# Mutating a nanobody against a bacterial glutaredoxin family protein

Target, a bacterial glutaredoxin family protein: MTEVASPARKERRPRKTKKQPRVLMFSTPSCSFCTKAKRYFRQKGVRFRDIDVSRDQAAARDMQRRTGQMGVPVIDIGGRIIVGFDQSKIDQLLGL

Starting nanobody (VHH): EVQLVESGGGLVQPGGSLRLSCAASGFTFGVYDMAWFRQAPGKEREFVAESYFDGSTDYGASVVGRFTMSRDDSKNTVYLQMNSLRAEDTAVYYCAAYWTSYDGISEYYWGQGTLVTVSS

Predicted structure:
């Protein structure tokens, strides 16, 4: 048996269904604007992944590397970075 | 580099069960959508099951109630538990990882596939 070592094949495709872009939020439990952003996402039915950077040093380093920011919230909407709870930009990227 | 390695395929009798695994590496596993697709000879690749980045799941109509997708983030692995197998489930099963960009385009990474044959 040979070990399968080949890289996964990559394809770019438009989605046929209107799936929401991936939404990641880098947050801490003590962040009031993070709480407001999560409440907004839940109110609008926005699917998101909450990443607590106070408990995940690798995530904190990744956030700083990608954004130059140490403060939260940092919101990644399908690859577009939003620093802070900028509701108008969030609405624009999500079509809200 | 992204790698997806499926395993667990084989020959199984109708009504039987089989569990597929997909080991993932080269990316942050917990923030990707993970999916199973299958392709029978002469047919287009068909959606089977999906585990979204937020942890929710979805299934193709032909497999709902019979197949269960799960993920183990500690092992960077997704599973497909296939119960009550039928001849029409015979296919090469592919693991996929993707996420959807702000412009609606998704970049899929595919494994090499594992063959499942359901036959008497």
């Amino acid at each position: 048996m040979t070990e399968v070592a080949s890289p996964a094949r990559k394809e770019r495709r438009p989605r046929k269904t209107k799936k929401q872009p991936r939404v990641l939020m880098f947050s801490t439990p003590s962040c009031s604007f993070c709480t407001k952003a999560k409440r907004y996402f839940r109110q609008k039915g926005v699917r998101f992944r909450d990443i607590d950077v106070s408990r995940d040093q690798a995530a904190a380093r990744d956030m700083q590397r990608r954004t130059g920011q140490m403060g939260v919230p940092v919101i990644d909407i399908g690859g577009r970075i939003i620093v802070g709870f900028d509701q108008s930009k969030i609405d624009q990227l999500l079509g809200l | 580099e992204v790698q997806l390695v499926e395993s667990g395929g084989g020959l199984v009798q109708p009504g039987g069960s089989l569990r597929l695994s997909c080991a993932a590496s080269g990316f942050t596993f917990g923030v990707y959508d993970m999916a199973w697709f299958r392709q029978a000879p002469g047919k287009e690749r068909e959606f089977v099951a999906e585990s979204y980045f937020d942890g929710s799941t979805d299934y193709g109509a032909s497999v709902v109630g019979r197949f269960t997708m799960s993920r183990d983030d500690s092992k960077n692995t997704v599973y497909l538990q296939m119960n009550s197998l039928r001849a029409e489930d015979t296919a090469v099963y592919y693991c996929a990882a993707y996420w959807t960009s702000y412009d609606g385009i998704s970049e899929y990474y595919w494994g090499q596939g594992t063959l499942v044959t359901v036959s008497s």

Residues are numbered sequentially along each chain, not by an antibody scheme. Every structure and outcome here is computed, so even a plausible binding effect remains unmeasured.

The site has two parts. The target's N-terminal tail, rich in lysine and arginine, runs along the nanobody's CDR3 and framework, held by backbone hydrogen bonds and by salt bridges from binder E50 and E107. On the target's folded body, the binder's CDRs meet the strand around R22 and L24, the R47 to R49 stretch, and the G78 to R80 turn. All mutations are in the binder.

## 1. Y52->T

Benchmarked against the starting design, Y52->T ranks higher for predicted binding. In CDR2, Y52 hydrogen bonds to target K19 and packs against K19 and R47, whereas the smaller threonine only grazes them. Binder T100 also loses its packing with target R15, and binder W110 with target E11.

These losses do not explain a gain, though removing a bulky ring might relieve crowding. T52 is carried forward.

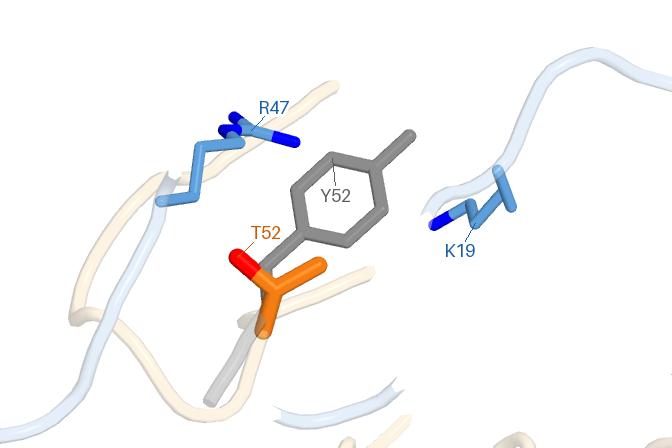
Y52->T beside target K19 and R47, with the old side chain gray, the new one orange and target residues blue. Here and below, any dashes link polar atoms that lie close in one sampled model; a bond that most other predictions lack is treated as absent in the text.

## 2. Y98->L/Y108->L

For Y98->L/Y108->L, the computed verdict is strongly detrimental, and the complex can no longer be modelled with confidence. Both CDR3 tyrosines face the target's tail in the best design so far. Y98 packs on R15 and hydrogen bonds to K19. Y108 pairs its backbone with E11, packs against it and hydrogen bonds to R15.

Leucine offers neither a flat ring nor a hydroxyl to these long, charged side chains. That may account for the loss, but either mutation could be responsible. Both tyrosines stay.

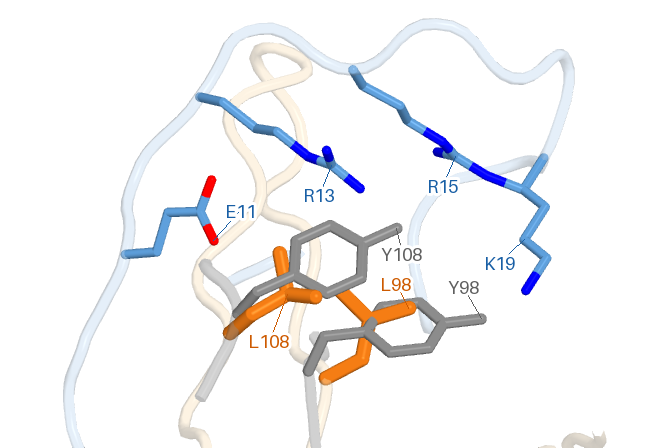
Y108->L and Y98->L with target E11, R13, R15 and K19.

## 3. F53->L

Flagging F53->L: predicted to be far looser than the best design so far. F53, in CDR2, rests against target R22, V23, R47 and F48. The leucine variant gives no reliable placement on the target, so its contacts cannot be read.

Leucine is still hydrophobic, which suggests that this spot needs more than a nonpolar group. A broad aromatic face can lie against arginine side chains in a way that a branched one cannot. F53 stays.

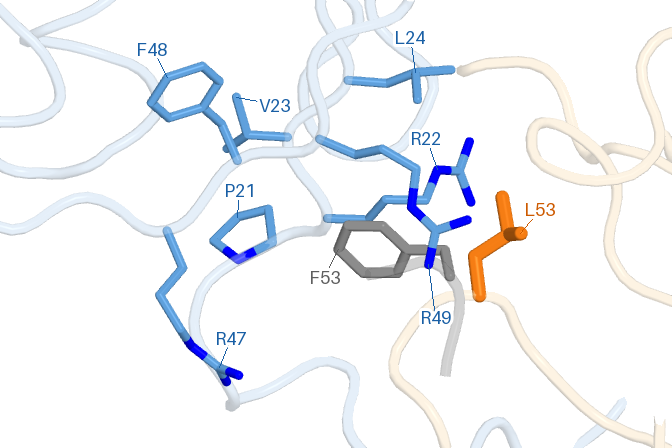
F53->L among target R22, V23, R47 and F48.

## 4. G30->R/Y98->F

The takeaway for G30->R/Y98->F is that predicted binding holds steady. In CDR1, R30 keeps the backbone hydrogen bond that glycine makes to target R49. It adds a salt bridge to target D56, but also brings positive charge close to R49. In CDR3, F98 still packs on target R15 and gives up the hydrogen bond to K19.

Attraction and repulsion may cancel at position 30, and the hydroxyl at 98 may be dispensable, although the paired mutations could mask each other. Neither is kept.

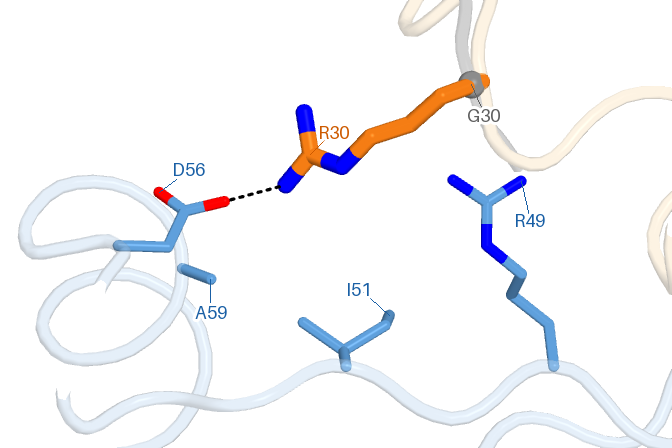
G30->R near target R49, I51, D56 and A59.

## 5. F53->V/S106->T

Under F53->V/S106->T, the modelled interface becomes much weaker, and no dependable complex emerges. Valine removes the CDR2 ring that lies against target R22, V23, R47 and F48. In CDR3, S106 pairs its backbone with target R13 and packs on R15, and threonine adds a branch next to that backbone.

Since leucine at 53 already gives a large predicted loss, the still smaller valine is the likelier cause. The effect of T106 remains unknown, and both are dropped.

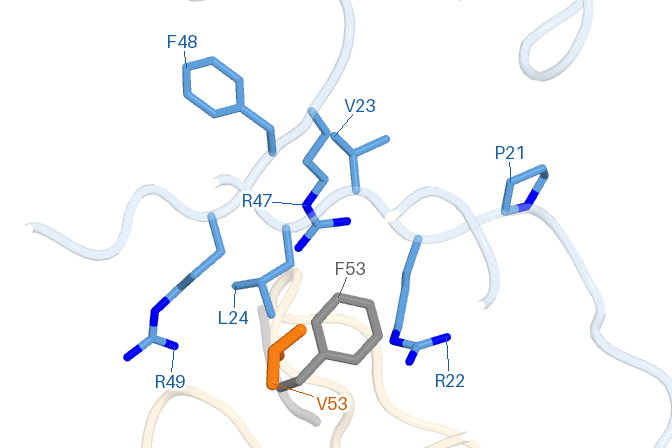
F53->V with target R22, V23, R47 and F48.

## 6. T100->R

Computed for T100->R: much weaker binding to the target. T100, in CDR3, packs against target P21 and forms a backbone hydrogen bond with R22, where the tail joins the folded body. With arginine here, the nanobody's position becomes uncertain.

A long, positive side chain probably fits poorly among target R15, K19 and R22, and it could disturb the backbone pairing as well. T100 stays.

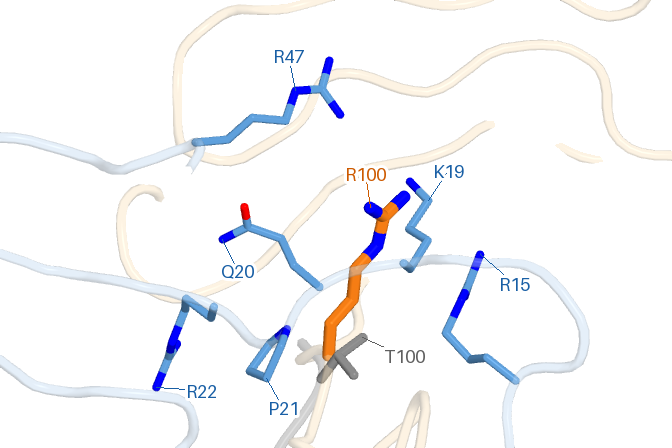
T100->R laid onto the earlier design's pose, near target R15, K19, P21 and R22.

## 7. Y102->F

Set against the best design so far, Y102->F ranks about equally for predicted binding. This CDR3 tyrosine pairs its backbone with target G78, and both packs against and hydrogen bonds to R80. Phenylalanine loses the bond to R80, but keeps the backbone pairing and packs on G78 and R80. Binder Y108 also picks up contact with target R13.

The hydroxyl therefore seems to add little. With no gain from the change, Y102 is retained.

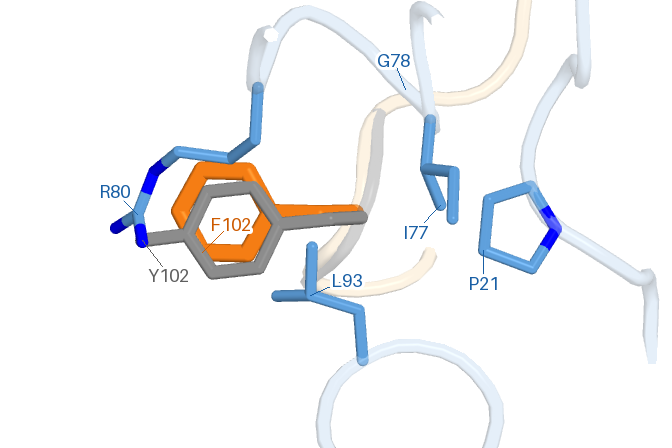
Y102->F beside target G78, R80 and L93.

## 8. S56->E

The computed verdict on S56->E is inconsequential. Neither serine nor glutamate at this CDR2 position makes lasting contact with the target. Elsewhere, binder F53, Y108 and W110 gain packing with target R49, R13 and R9 respectively, while binder S106 loses it with R15.

An acidic residue looks attractive against so basic a target, but this one forms no salt bridge, which may be why it brings no benefit. S56 stays.

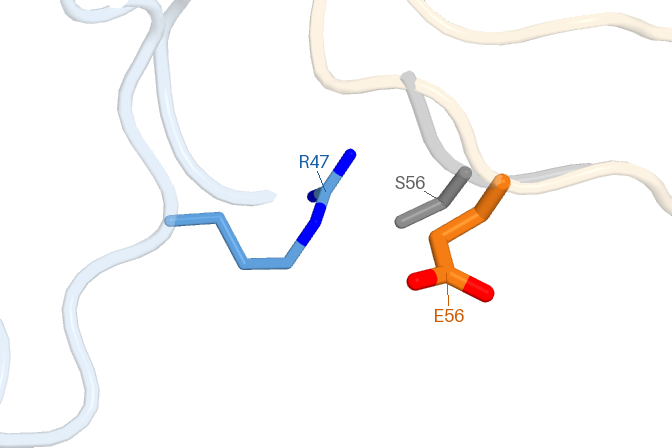
S56->E with target R47.

## 9. S101->R/I105->F

Flagging S101->R/I105->F: probably tighter than the best design so far, by the prediction. Both positions are in CDR3. I105 packs only on target R12, while F105 spreads across R12, R13 and P14. S101 lightly brushes target P21 and G78, and R101 places its charge near target R12, which is nominally unfavorable.

Some contacts with the target's tail disappear: binder S106 packing on R15, the E107 salt bridge to K10 and the Y108 hydrogen bond to R15. An aromatic ring covering arginine and proline is a plausible source of the gain, but this design cannot separate the two mutations. Both are carried forward.

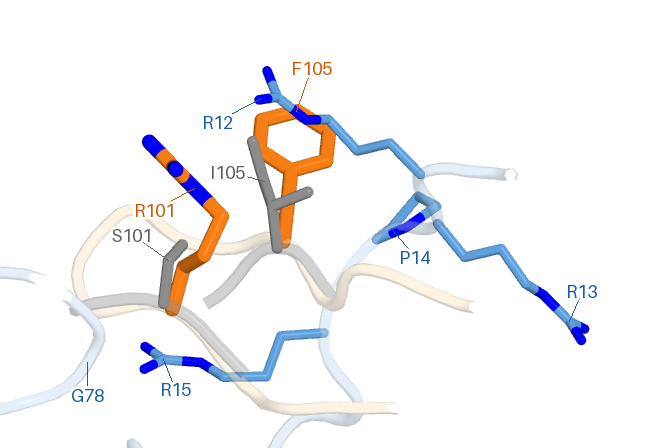
I105->F and S101->R with target R12, R13, P14, R15 and G78.

## 10. W99->I

For W99->I, the takeaway is that predicted binding deteriorates sharply, leaving no trustworthy model of the complex. W99, in CDR3, packs against target R22, G78 and G79.

Glycines leave the target's backbone exposed, and a wide, flat indole is well suited to covering it while also meeting an arginine. Isoleucine presumably cannot span that surface. W99 stays.

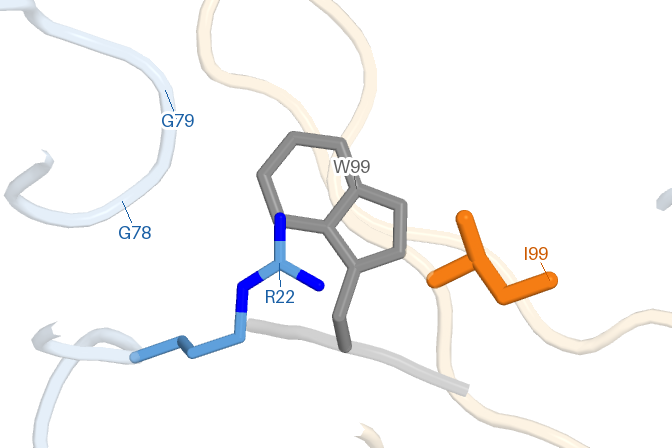
W99->I laid onto the earlier design's pose, beside target R22, G78 and G79.

## 11. V31->Y

With V31->Y, the interface is expected to become much stronger. V31, in CDR1, makes a backbone hydrogen bond to target R22 and packs on L24. Tyrosine preserves both, extends to target F26 and I51, and hydrogen bonds to D62 on a target helix. Binder D54 also gains packing with target F48, and the salt bridge from binder E107 to target K10 returns.

The ring appears to cover a hydrophobic patch that valine only begins to reach, while the hydroxyl finds an acidic partner at its edge. Y31 is carried forward.

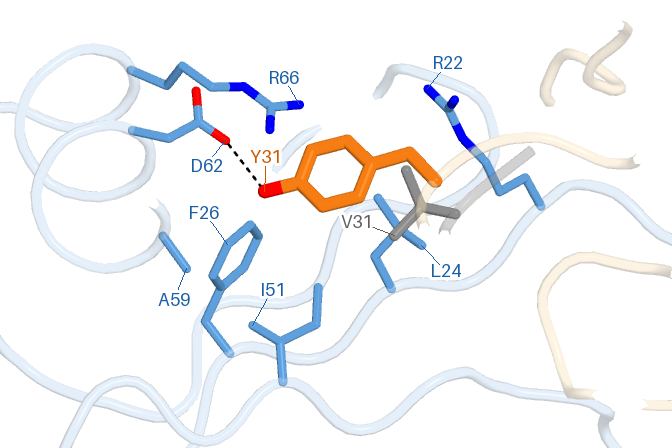
V31->Y with target R22, L24, F26, I51 and D62.

## 12. F53->L/G104->K

Computed for F53->L/G104->K: far weaker binding, with the nanobody's placement unresolved. Leucine again removes the ring from target R22, V23, R47 and F48. In CDR3, G104 now hydrogen bonds through its backbone to target T17.

Lysine would add bulk and positive charge beside the basic tail. However, F53->L alone gives a similarly large predicted loss in design 3, so K104 cannot be judged here. Neither is kept.

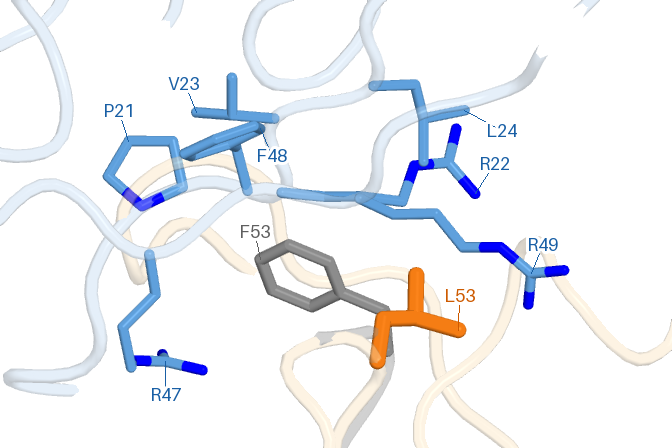
F53->L laid onto the earlier design's pose, among target R22, V23, R47 and F48.

## 13. F53->I/Y108->W

Compared with the best design so far, F53->I/Y108->W ranks far lower for predicted binding. I53 still touches target R22, but trades V23, R47 and F48 for L24 and R49, with a backbone hydrogen bond to R49. W108 keeps the backbone pairing with target E11 and loses tyrosine's packing on E11 and R15.

The rest of CDR3 shifts too. T100 leaves target K19, G104 loses its bonds to T17, S106 pairs with R13, and R101 comes near the like charge of R12. The result fits a need for a ring at 53, although W108 may share the blame. Both are dropped.

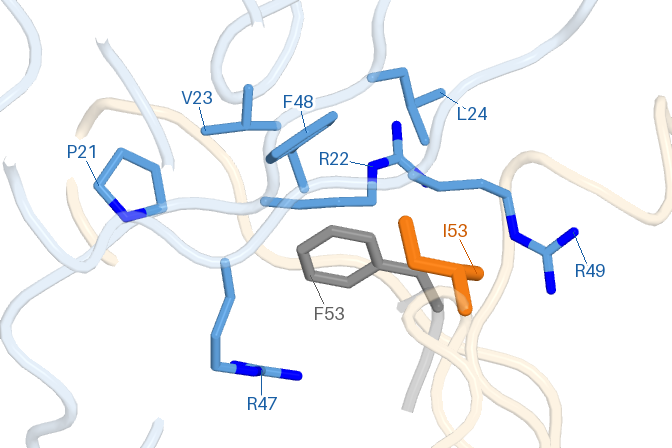
F53->I with target R22, V23, L24, R47, F48 and R49.

## 14. R101->I

The computed verdict on R101->I is strongly detrimental. R101 only skims target P14, P21 and G78, and isoleucine is equally marginal against R12, R15, P21 and G78. Direct contacts do not explain so large a change.

Around it, binder G104 loses its bonds to target T17, and binder T100 moves from target K19 to R15. Binder Y98 gains a hydrogen bond to target K19, and binder D103 a salt bridge to target R12. Since serine and arginine are both accommodated at 101, a branched, nonpolar residue may alter how CDR3 meets the tail. R101 stays.

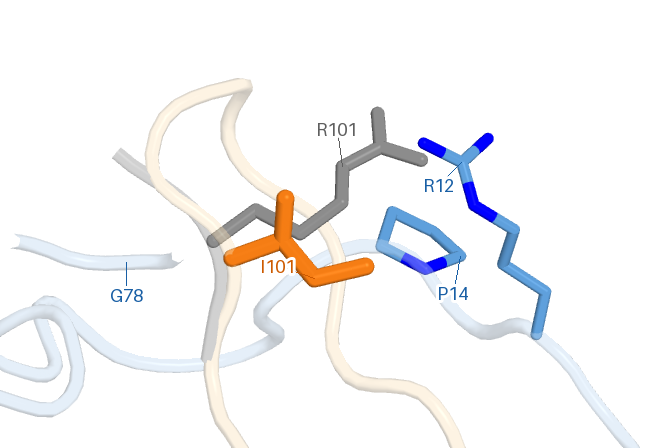
R101->I near target R12, P14 and G78.

## 15. F53->Y

Flagging F53->Y: in the prediction, probably indistinguishable from the best design so far. Tyrosine keeps the packing on target R22 and F48 and adds L24 and R49. In place of packing on V23 and R47, it hydrogen bonds to their backbones.

Unlike leucine, valine and isoleucine, tyrosine retains the ring, which supports aromatic shape as the requirement here. Its new hydrogen bonds bring no net advantage, so F53 is retained.

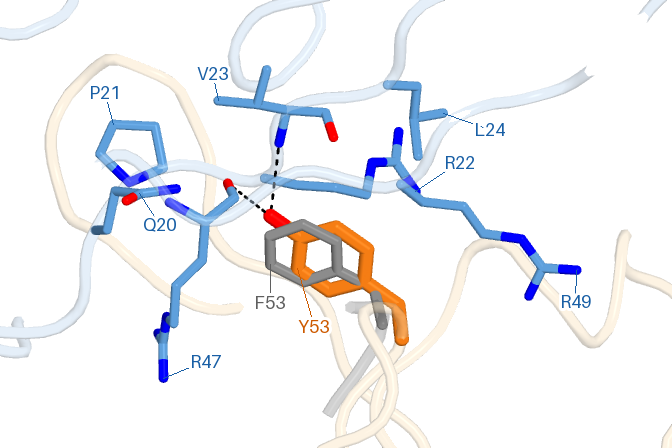
F53->Y with target R22, V23, L24, R47 and R49.

## 16. Y102->P

The takeaway for Y102->P is that predicted binding deteriorates. Y102 now packs on target G78, R80 and L93, besides hydrogen bonding to R80 and pairing its backbone with G78. Proline keeps only the packing on G78. Binder W99 also loses contact with target G79, while binder Y31 gains packing with target D62.

Proline has neither a backbone NH nor an aromatic ring. Phenylalanine has both and is tolerated, so either or both may be what this position needs. Y102 stays.

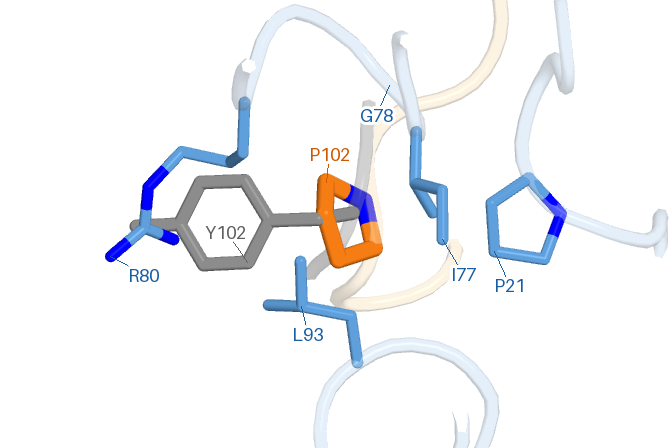
Y102->P beside target G78, R80 and L93.

## The best design and what the target wants

The best design overall comes from design 11 and carries V31->Y/Y52->T/S101->R/I105->F. It is predicted to bind far better than the starting nanobody, with a confidently modelled interface.

Final nanobody: EVQLVESGGGLVQPGGSLRLSCAASGFTFGYYDMAWFRQAPGKEREFVAESTFDGSTDYGASVVGRFTMSRDDSKNTVYLQMNSLRAEDTAVYYCAAYWTRYDGFSEYYWGQGTLVTVSS

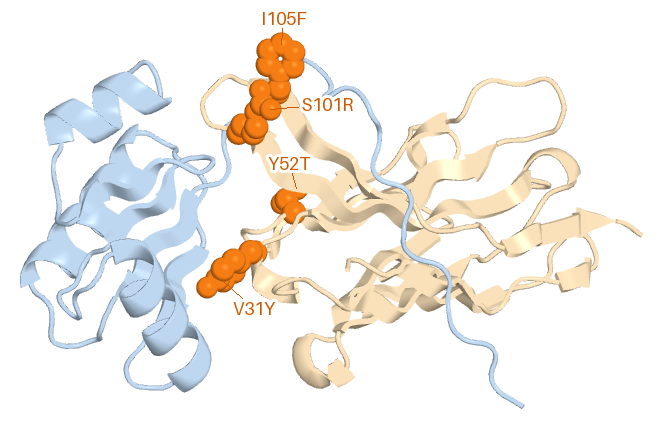
The final complex, with the target pale blue, the binder pale orange and side chains that differ from the start as orange spheres.

The predictions favor aromatic side chains against the target's folded body. Binder position 31 does best with tyrosine, which reaches target L24, F26, I51 and D62. Position 53 takes phenylalanine or tyrosine against target R22 and F48, position 99 favors tryptophan over target G78 and G79, and position 102 takes either phenylalanine or tyrosine beside target R80. At 52, the smaller threonine is preferred to tyrosine.

Along the target's tail, the models favor keeping compact T100, the F105 and R101 pair, and the CDR3 and framework backbone pairing. Binder Y98 and Y108 are best left in place, though neither is tested alone. Binder E50, D54 and E107 form modelled salt bridges with target K19, R47 and K10, but their individual worth is untested, and an extra acid out of contact adds nothing.

The predictions argue against replacing the rings at 53 and 99 with aliphatic side chains, and against arginine at 100, isoleucine at 101 and proline at 102.